The target was an anti-sigma factor antagonist from Spirochaetota.

Target sequence: MDNINIAKDVRPGCVLLTVTGAVSSYTYGEFESRVHGALKENHVVLDLSGVTAMSSSGLGVLISAYDEGLKYQRRLCILNPSESVRRAIELTGFSEMFTVIKSLDELD

Starting minibinder sequence: SLEEEIEAKQEELIRELLALLRDFEKDHGVDLTSGVDEGAPVDDQIDALREVMKRAFAFMVSQGISFRSPQAREIFNVFLDLILLQ

Here is the predicted structure of the unmutated complex.
Amino acid sequence: MDNINIAKDVRPGCVLLTVTGAVSSYTYGEFESRVHGALKENHVVLDLSGVTAMSSSGLGVLISAYDEGLKYQRRLCILNPSESVRRAIELTGFSEMFTVIKSLDELD
Amino acid sequence: SLEEEIEAKQEELIRELLALLRDFEKDHGVDLTSGVDEGAPVDDQIDALREVMKRAFAFMVSQGISFRSPQAREIFNVFLDLILLQ
């Protein structure tokens, strides 16, 4: 239940993080560390298609990561979010803040 | 009922969020919450708070206030708890 897996793929022009499992009050710290760490390297793409649940803590990481990306002049893109993640983002009213894409080809 | 329990929790979180935002307003000399009608239905207050939070976000960015600071984290966590009850 409270397991998270974050796989990293360093690509030309970005870092891809593939997240599977739940981003919960118990796992958000690892999620936060990995996302902010990647933003220090390059633009970041978060593949959230395997995310089964997104807590308020997890949404908070997305908001703070977007802000941190502005500091480094780096972008945070969300690739193919699961339905639960998409709904959570829409409920916040901050959906325009995030760039949501369906495939990596959209980055060009 | 479950609906009554959810609404009571929403009202609790609204009061908590407004208190946190007002402390933030005092700390930074900014007006964010004056347009919120605390007598309005809960759903209308939540809608107003979404707009307030957009302005709070923009203000924090403009002032270089870290979203990972304890004050900002608490404000956003309470807001996000509130909207996820919907």

All structures here were generated by computation, and the effects on binding were predicted from them rather than measured.

The first design made the edit Leu84Tyr in the starting binder, which served as the reference. Leu84, in the binder's third helix, lay against the target's Ser56, Leu59 and Ala88. The result was a large predicted loss. Tyrosine hydrogen-bonded to the target backbone at Met54 and Ser55 but left Ala88, and the binder's Phe57 lost touch with target Ile63 and Phe94. The ring probably fitted poorly, disturbing packing that the new hydrogen bonds could not replace.

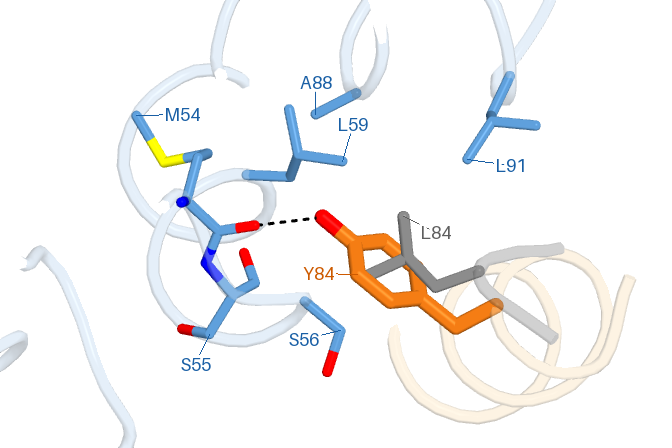
Leu84Tyr is shown with the old side chain in gray, the new one in orange and target residues, including Met54, Ser55, Leu59 and Ala88, in blue. Dashes in these pictures mark polar contacts in a single prediction; some don't hold up in repeat predictions, and the text doesn't count them.

Lys54Asp changed a residue in the binder's second helix that rested on the target's Gly93 and Phe94 and hydrogen-bonded to the Gly93 backbone. This design was expected to be a much weaker binder than the reference. Aspartate only grazed Phe94, and the binder's Met53 and Phe57 also came away from that ring. Lysine has a long hydrocarbon stem beneath its charge, and a short acidic side chain likely could replace neither that packing surface nor the hydrogen-bond donor at its tip.

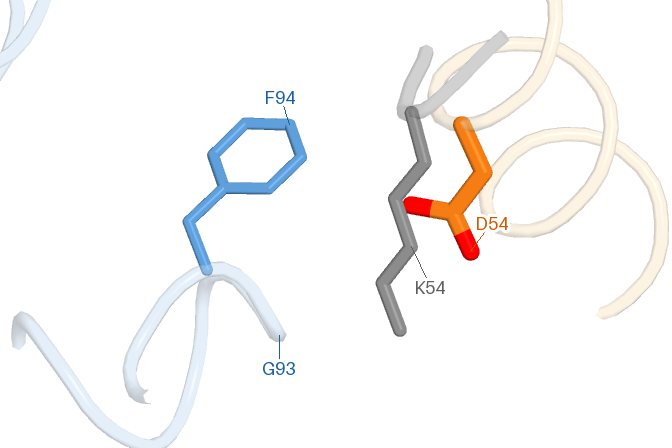
Lys54Asp is shown beside the target's Gly93 and Phe94.

Next came Leu80Tyr, at a third-helix position surrounded by the target's Ser56, Leu59, Ile63 and Thr92. It underperformed the reference in silico. Tyrosine kept those neighbours and added target Gly60, but the binder's Met53 and Phe79 lost contact with target Phe94. One plausible cost was the hydroxyl, which entered a largely nonpolar site without finding a hydrogen-bond partner on the target.

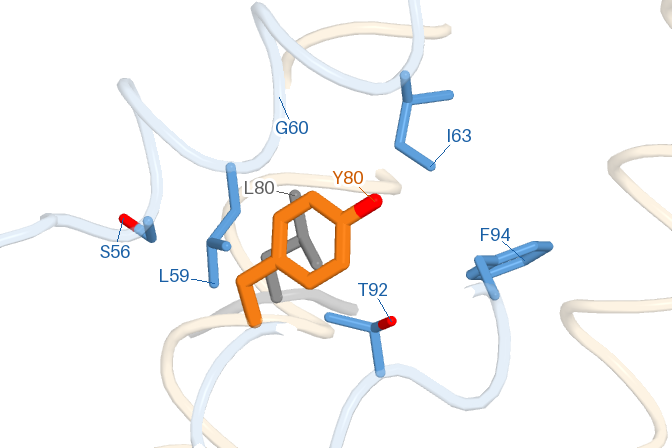
Leu80Tyr appears among the target's Ser56, Leu59, Gly60, Ile63 and Thr92.

Phe67Tyr added a hydroxyl to a binder loop residue that touched the target's Ile63, Ser64 and Asp67. The edit was predicted to be harmless, with no advantage, and the reference stayed as it was. Tyrosine retained those contacts and hydrogen-bonded to the backbone of target Gly60, while its own backbone bonded to target Asp67. Polar groups must give up water to pair with each other, which may explain why the new bonds brought no net benefit.

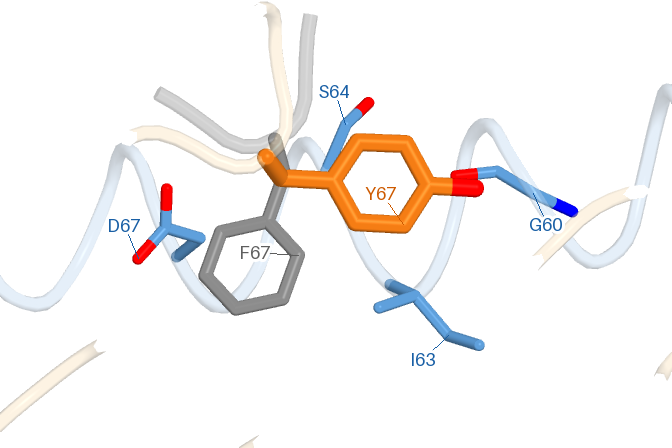
Phe67Tyr is drawn with the target's Gly60, Ile63, Ser64 and Asp67.

At the same position, Phe67Ala removed the ring that lay across target Ile63, Ser64 and Asp67. This design outperformed the reference in silico and took its place. Alanine gave up Ile63 but stayed against Ser64 and Asp67, with a backbone hydrogen bond to the latter. The binder's Phe57 now reached target Asp67, and its Arg68 reached target Ser64. The ring seemed dispensable, and a small side chain may have let the loop settle more comfortably against the target helix.

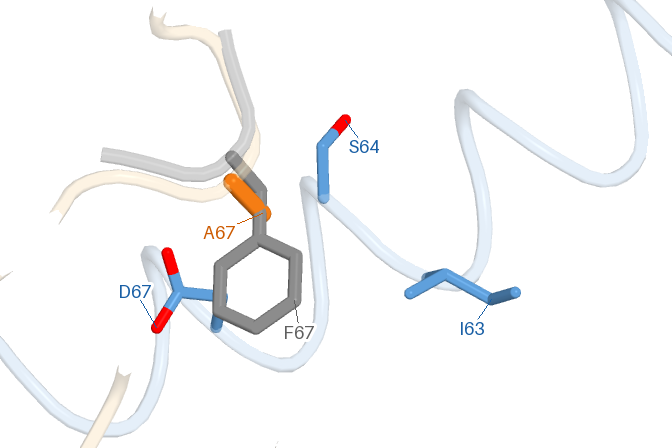
Phe67Ala is shown next to the target's Ile63, Ser64 and Asp67.

With Ala67 carried forward, Phe79Ile altered a third-helix residue that sat against the target's Thr92 and Phe94 in the new reference. It was predicted to impair binding severely. Isoleucine made no consistent contact with the target, and the binder's Ile83 also parted from Thr92. Being hydrophobic was apparently not enough here, since the shorter, branched side chain lacked the reach of the ring.

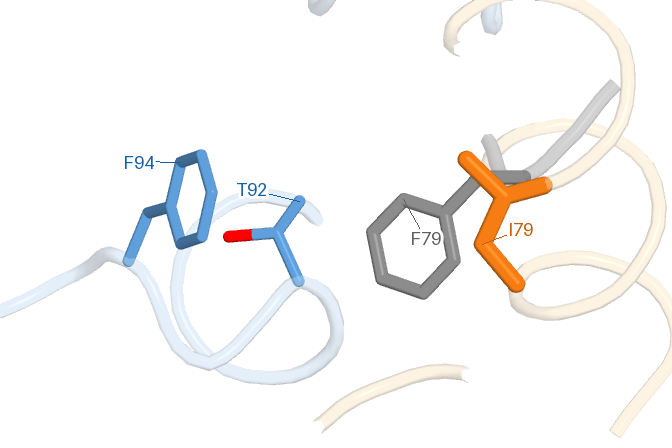
Phe79Ile is pictured with the target's Thr92 and Phe94.

Ile65Arg placed a positive charge in the binder loop, where isoleucine had only brushed the target's Asp67. The design was expected to be a weaker binder than the reference. Arginine stayed just as marginal and formed no salt bridge with that aspartate. The contacts did not explain the loss.

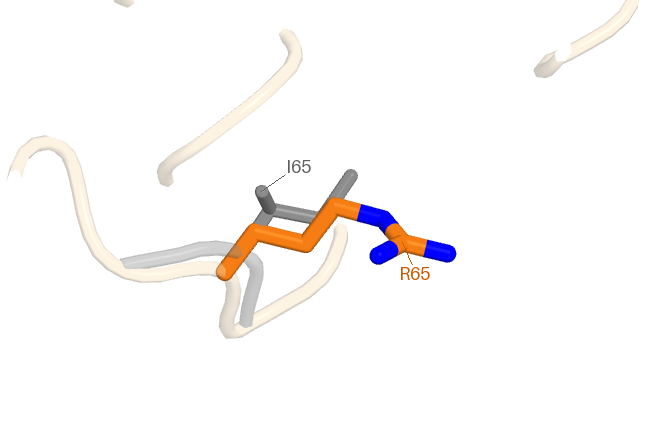
Ile65Arg is shown with no target residue near enough to be drawn.

One position along the loop, Ser66Lys replaced another residue at the very edge of contact with target Asp67. Predicted binding was essentially unchanged, and the edit was not kept. Lysine did form salt bridges with the target's Asp67 and Glu68, while the binder's Arg68 slipped off target Ser64. Salt bridges at the rim of an interface compete with water and restrain a flexible side chain, so their benefit may have been cancelled.

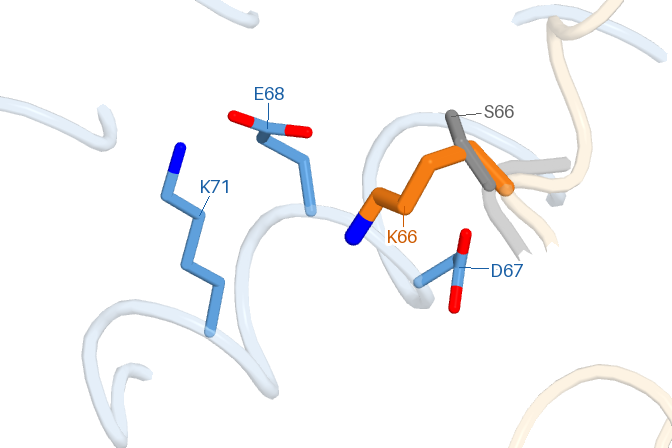
Ser66Lys appears alongside the target's Asp67, Glu68 and Lys71.

Arg68Met took a charge out of the same loop. In the reference, the binder's Arg68 made a salt bridge with target Glu32, hydrogen-bonded to target His36, and leaned on both that histidine and target Ser64. The edit was predicted to be harmful. Methionine held on to only the packing against His36, and the binder's Ala67 lost Ser64 as well. A long side chain without arginine's charged, hydrogen-bonding tip probably served this polar patch less well.

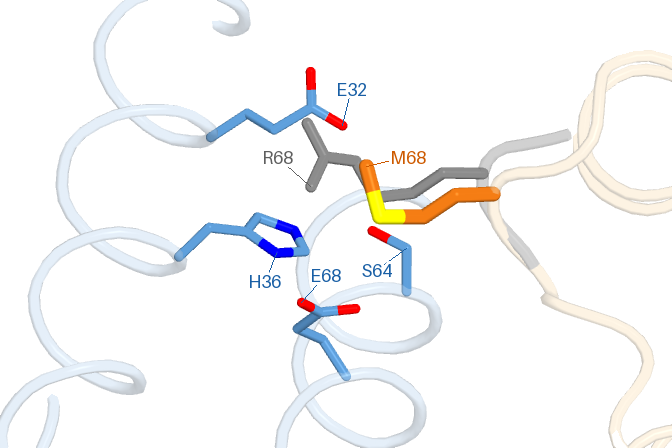
Arg68Met is drawn with the target's Glu32, His36, Ser64 and Glu68.

Arg68Tyr put a polar aromatic residue in place of the same arginine, with its links to target Glu32, His36 and Ser64. This too gave a predicted loss. Tyrosine hydrogen-bonded to His36 and lay against the target's Glu32, His36 and Glu68, but the salt bridge was gone and the binder's Ala67 again left Ser64. Together, the two replacements suggested that engaging His36 was insufficient without the charge pairing or the loop's fit against Ser64.

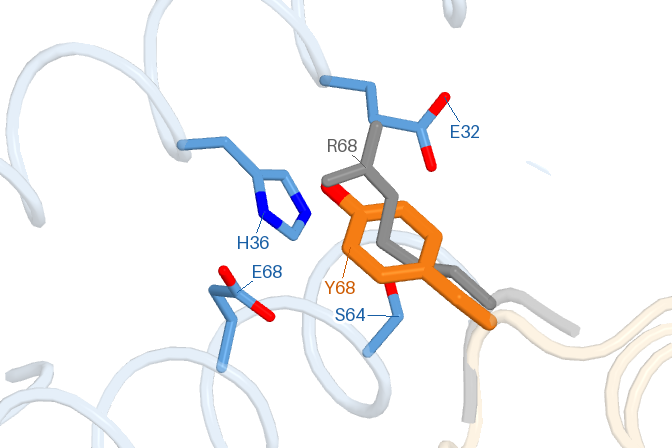
Arg68Tyr is shown near the target's Glu32, His36, Ser64 and Glu68.

Back in the third helix, Ile83Val trimmed one carbon from a side chain that touched the target's Leu91 and Thr92. It was predicted to improve binding, and the Phe67Ala/Ile83Val design became the reference. Valine rested on Leu91 alone in this model, so the contacts offered no clear explanation. The smaller side chain may simply have fitted with less strain.

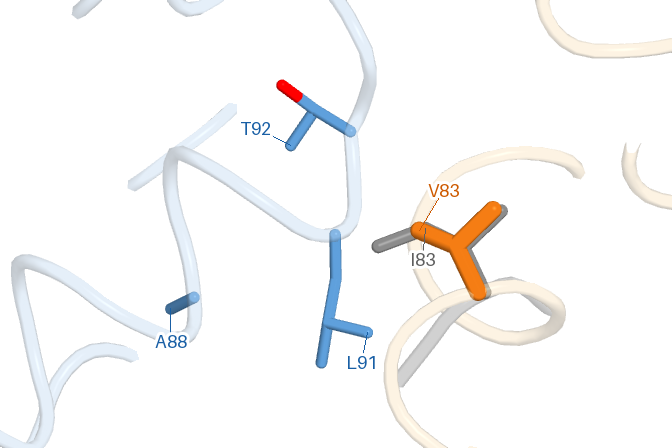
Ile83Val is pictured beside the target's Ala88, Leu91 and Thr92.

Leu84Trp returned to the binder leucine that met target Ser56, Leu59 and Ala88. In silico, it underperformed the new reference. Tryptophan spread onto the target's Met54 and Ser55 and kept Ser56 and Ala88, but lost Leu59. Further away, the binder's Phe57 separated from target Ile63, and its Ala67 from target Ser64. As with tyrosine, a bulky ring here seemed to shift how the rest of the binder sat.

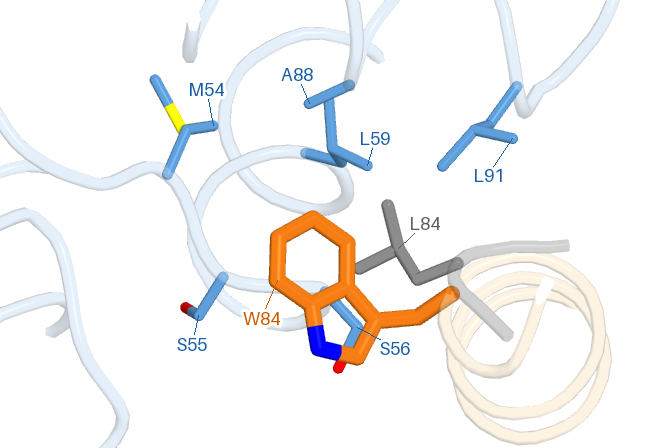
Leu84Trp appears with the target's Met54, Ser55, Ser56, Leu59 and Ala88.

Arg50Lys exchanged one basic residue for another in the second helix, where arginine hydrogen-bonded to the backbone of target Leu91 and lay against target Thr92. The edit was predicted to be neutral, and the reference kept its arginine. Lysine reproduced both interactions, although the binder's Phe79 lost contact with Thr92. Either long hydrogen-bond donor appeared able to do the job.

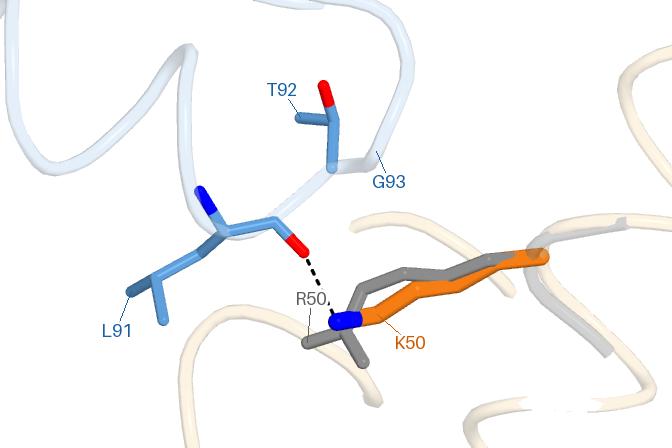
Arg50Lys is shown with the target's Leu91, Thr92 and Gly93.

Arg50Leu then substituted a nonpolar residue for the arginine that reached target Leu91 and Thr92. The resulting design was expected to bind more weakly than the reference. Leucine made only glancing contact with the target's Leu91, Thr92 and Gly93, and the hydrogen bond disappeared. Set beside the lysine result, this pointed to a need for length and a donor group, rather than for arginine in particular.

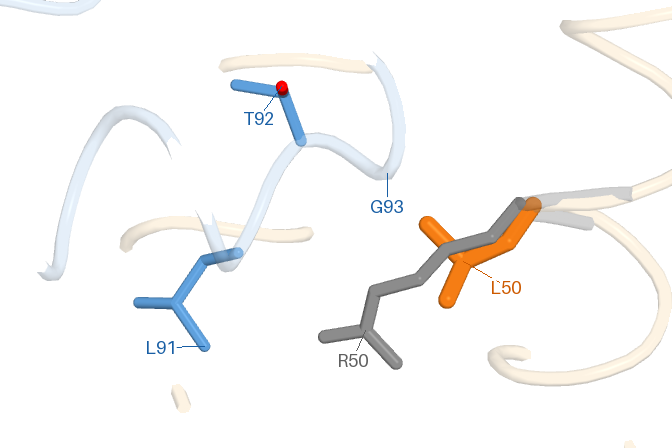
Arg50Leu is drawn next to the target's Leu91, Thr92 and Gly93.

Leu84Phe introduced a plain ring where the third-helix leucine touched target Ser56, Leu59 and Ala88. It was predicted to impair binding. Phenylalanine preserved all those contacts and added target Ser55, so no missing contact accounted for the result. Since tyrosine and tryptophan had also fallen short, the site probably suited leucine's compact, branched shape better than a flat ring.

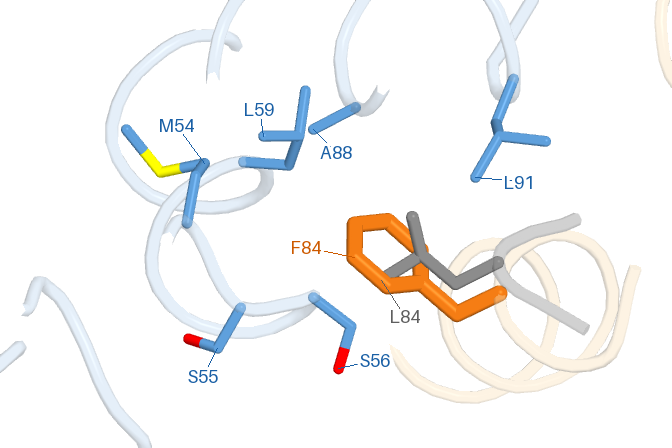
Leu84Phe is shown among the target's Ser55, Ser56, Leu59 and Ala88.

Leu80Phe made the same exchange one helical turn earlier, at the leucine lying against target Ser56, Leu59, Ile63 and Thr92. This was a predicted gain, and Phe67Ala/Leu80Phe/Ile83Val became the reference. Phenylalanine kept those partners and extended to target Gly60. The binder's Phe76 also met target Phe94, and its Asp81 gained a backbone hydrogen bond to target Ser56. Glycine has no side chain and leaves a hollow on a helix surface, which the ring likely filled. Tyrosine had reached Gly60 too, so its hydroxyl was the probable liability, though it was tested in an earlier reference.

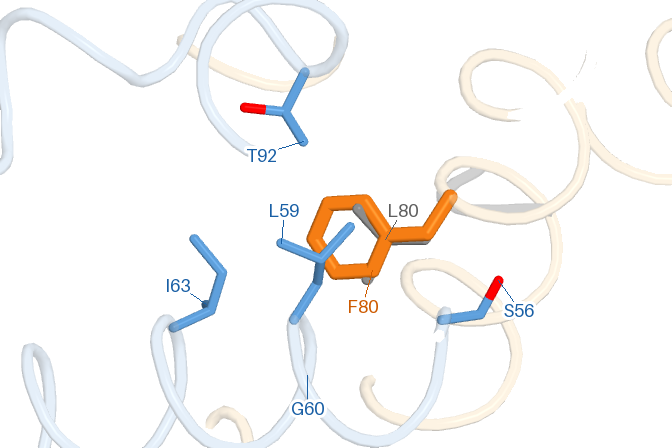
Leu80Phe is pictured with the target's Ser56, Leu59, Gly60, Ile63 and Thr92.

Val83Gly removed the third-helix side chain that, in this reference, touched both Leu91 and Thr92 of the target. The design underperformed by a wide margin in silico. Glycine scarcely reached Leu91. The binder's Arg50 also lost its packing against target Thr92, its Phe76 left target Phe94, and its Gln86 lost a backbone hydrogen bond to target Arg87. Glycine likely both left a gap and loosened the end of the helix.

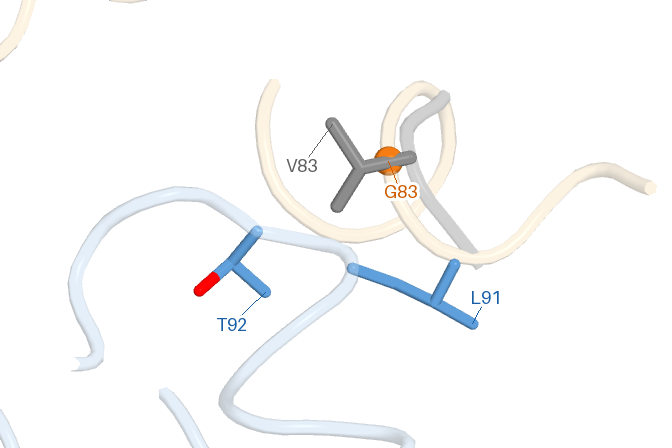
Val83Gly appears beside the target's Leu91 and Thr92.

Phe57Tyr added a hydroxyl to a second-helix ring nestled among the target's Ile63, Tyr66, Asp67, Phe94 and Met97. The design performed about as well as the reference in silico and was not carried forward. Tyrosine hydrogen-bonded to Asp67 but lost Ile63, and other contacts lapsed, including that of the binder's Val61 with target Leu70. The new bond and the lost packing may have roughly balanced.

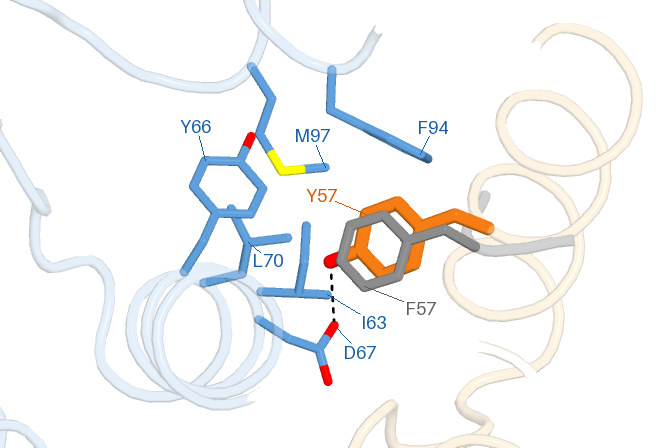
Phe57Tyr is shown with the target's Ile63, Tyr66, Asp67, Leu70, Phe94 and Met97.

The best design overall was Phe67Ala/Leu80Phe/Ile83Val. It was expected to be a much stronger binder than the starting design, and its interface was predicted with confidence.

Final sequence: SLEEEIEAKQEELIRELLALLRDFEKDHGVDLTSGVDEGAPVDDQIDALREVMKRAFAFMVSQGISARSPQAREIFNVFFDLVLLQ

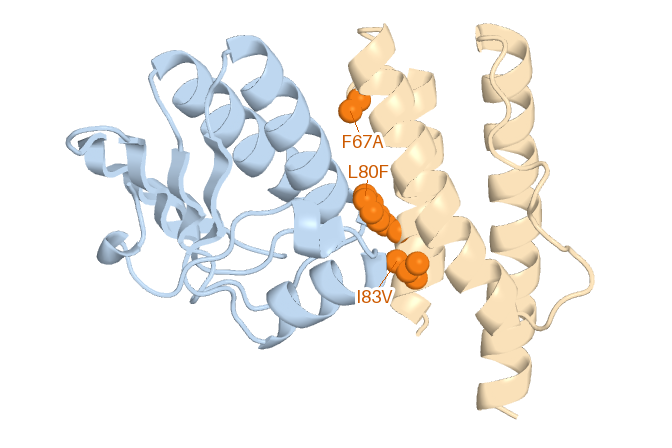
The whole final complex is shown with the target in pale blue, the binder in pale orange and the Phe67Ala/Leu80Phe/Ile83Val side chains as orange spheres.

Taken together, the predictions favored a binder that covered the target's Leu59, Ile63, Leu91, Thr92 and Phe94 with nonpolar side chains of well-matched size. On the binder's third helix, that meant phenylalanine at 79 to reach target Phe94, phenylalanine at 80 over target Gly60, valine at 83 and leucine at 84. On its second helix, the ring at 57 could be phenylalanine or tyrosine.

Around this core, the predictions favored long, basic side chains on the binder: arginine or lysine at 50 for the backbone of target Leu91, lysine at 54 alongside target Phe94, and arginine at 68 for target Glu32 and His36. At binder position 67, alanine was preferred to either ring tried.

The binder edits they disfavored were aromatic residues at 84, tyrosine at 80, isoleucine at 79, glycine at 83, aspartate at 54, arginine at 65, and the uncharged replacements at 50 and 68. Extra hydrogen bonds or salt bridges from the side chains at 57, 66 and 67 brought no predicted gain, so the models favored refining the nonpolar fit while preserving the existing polar anchors.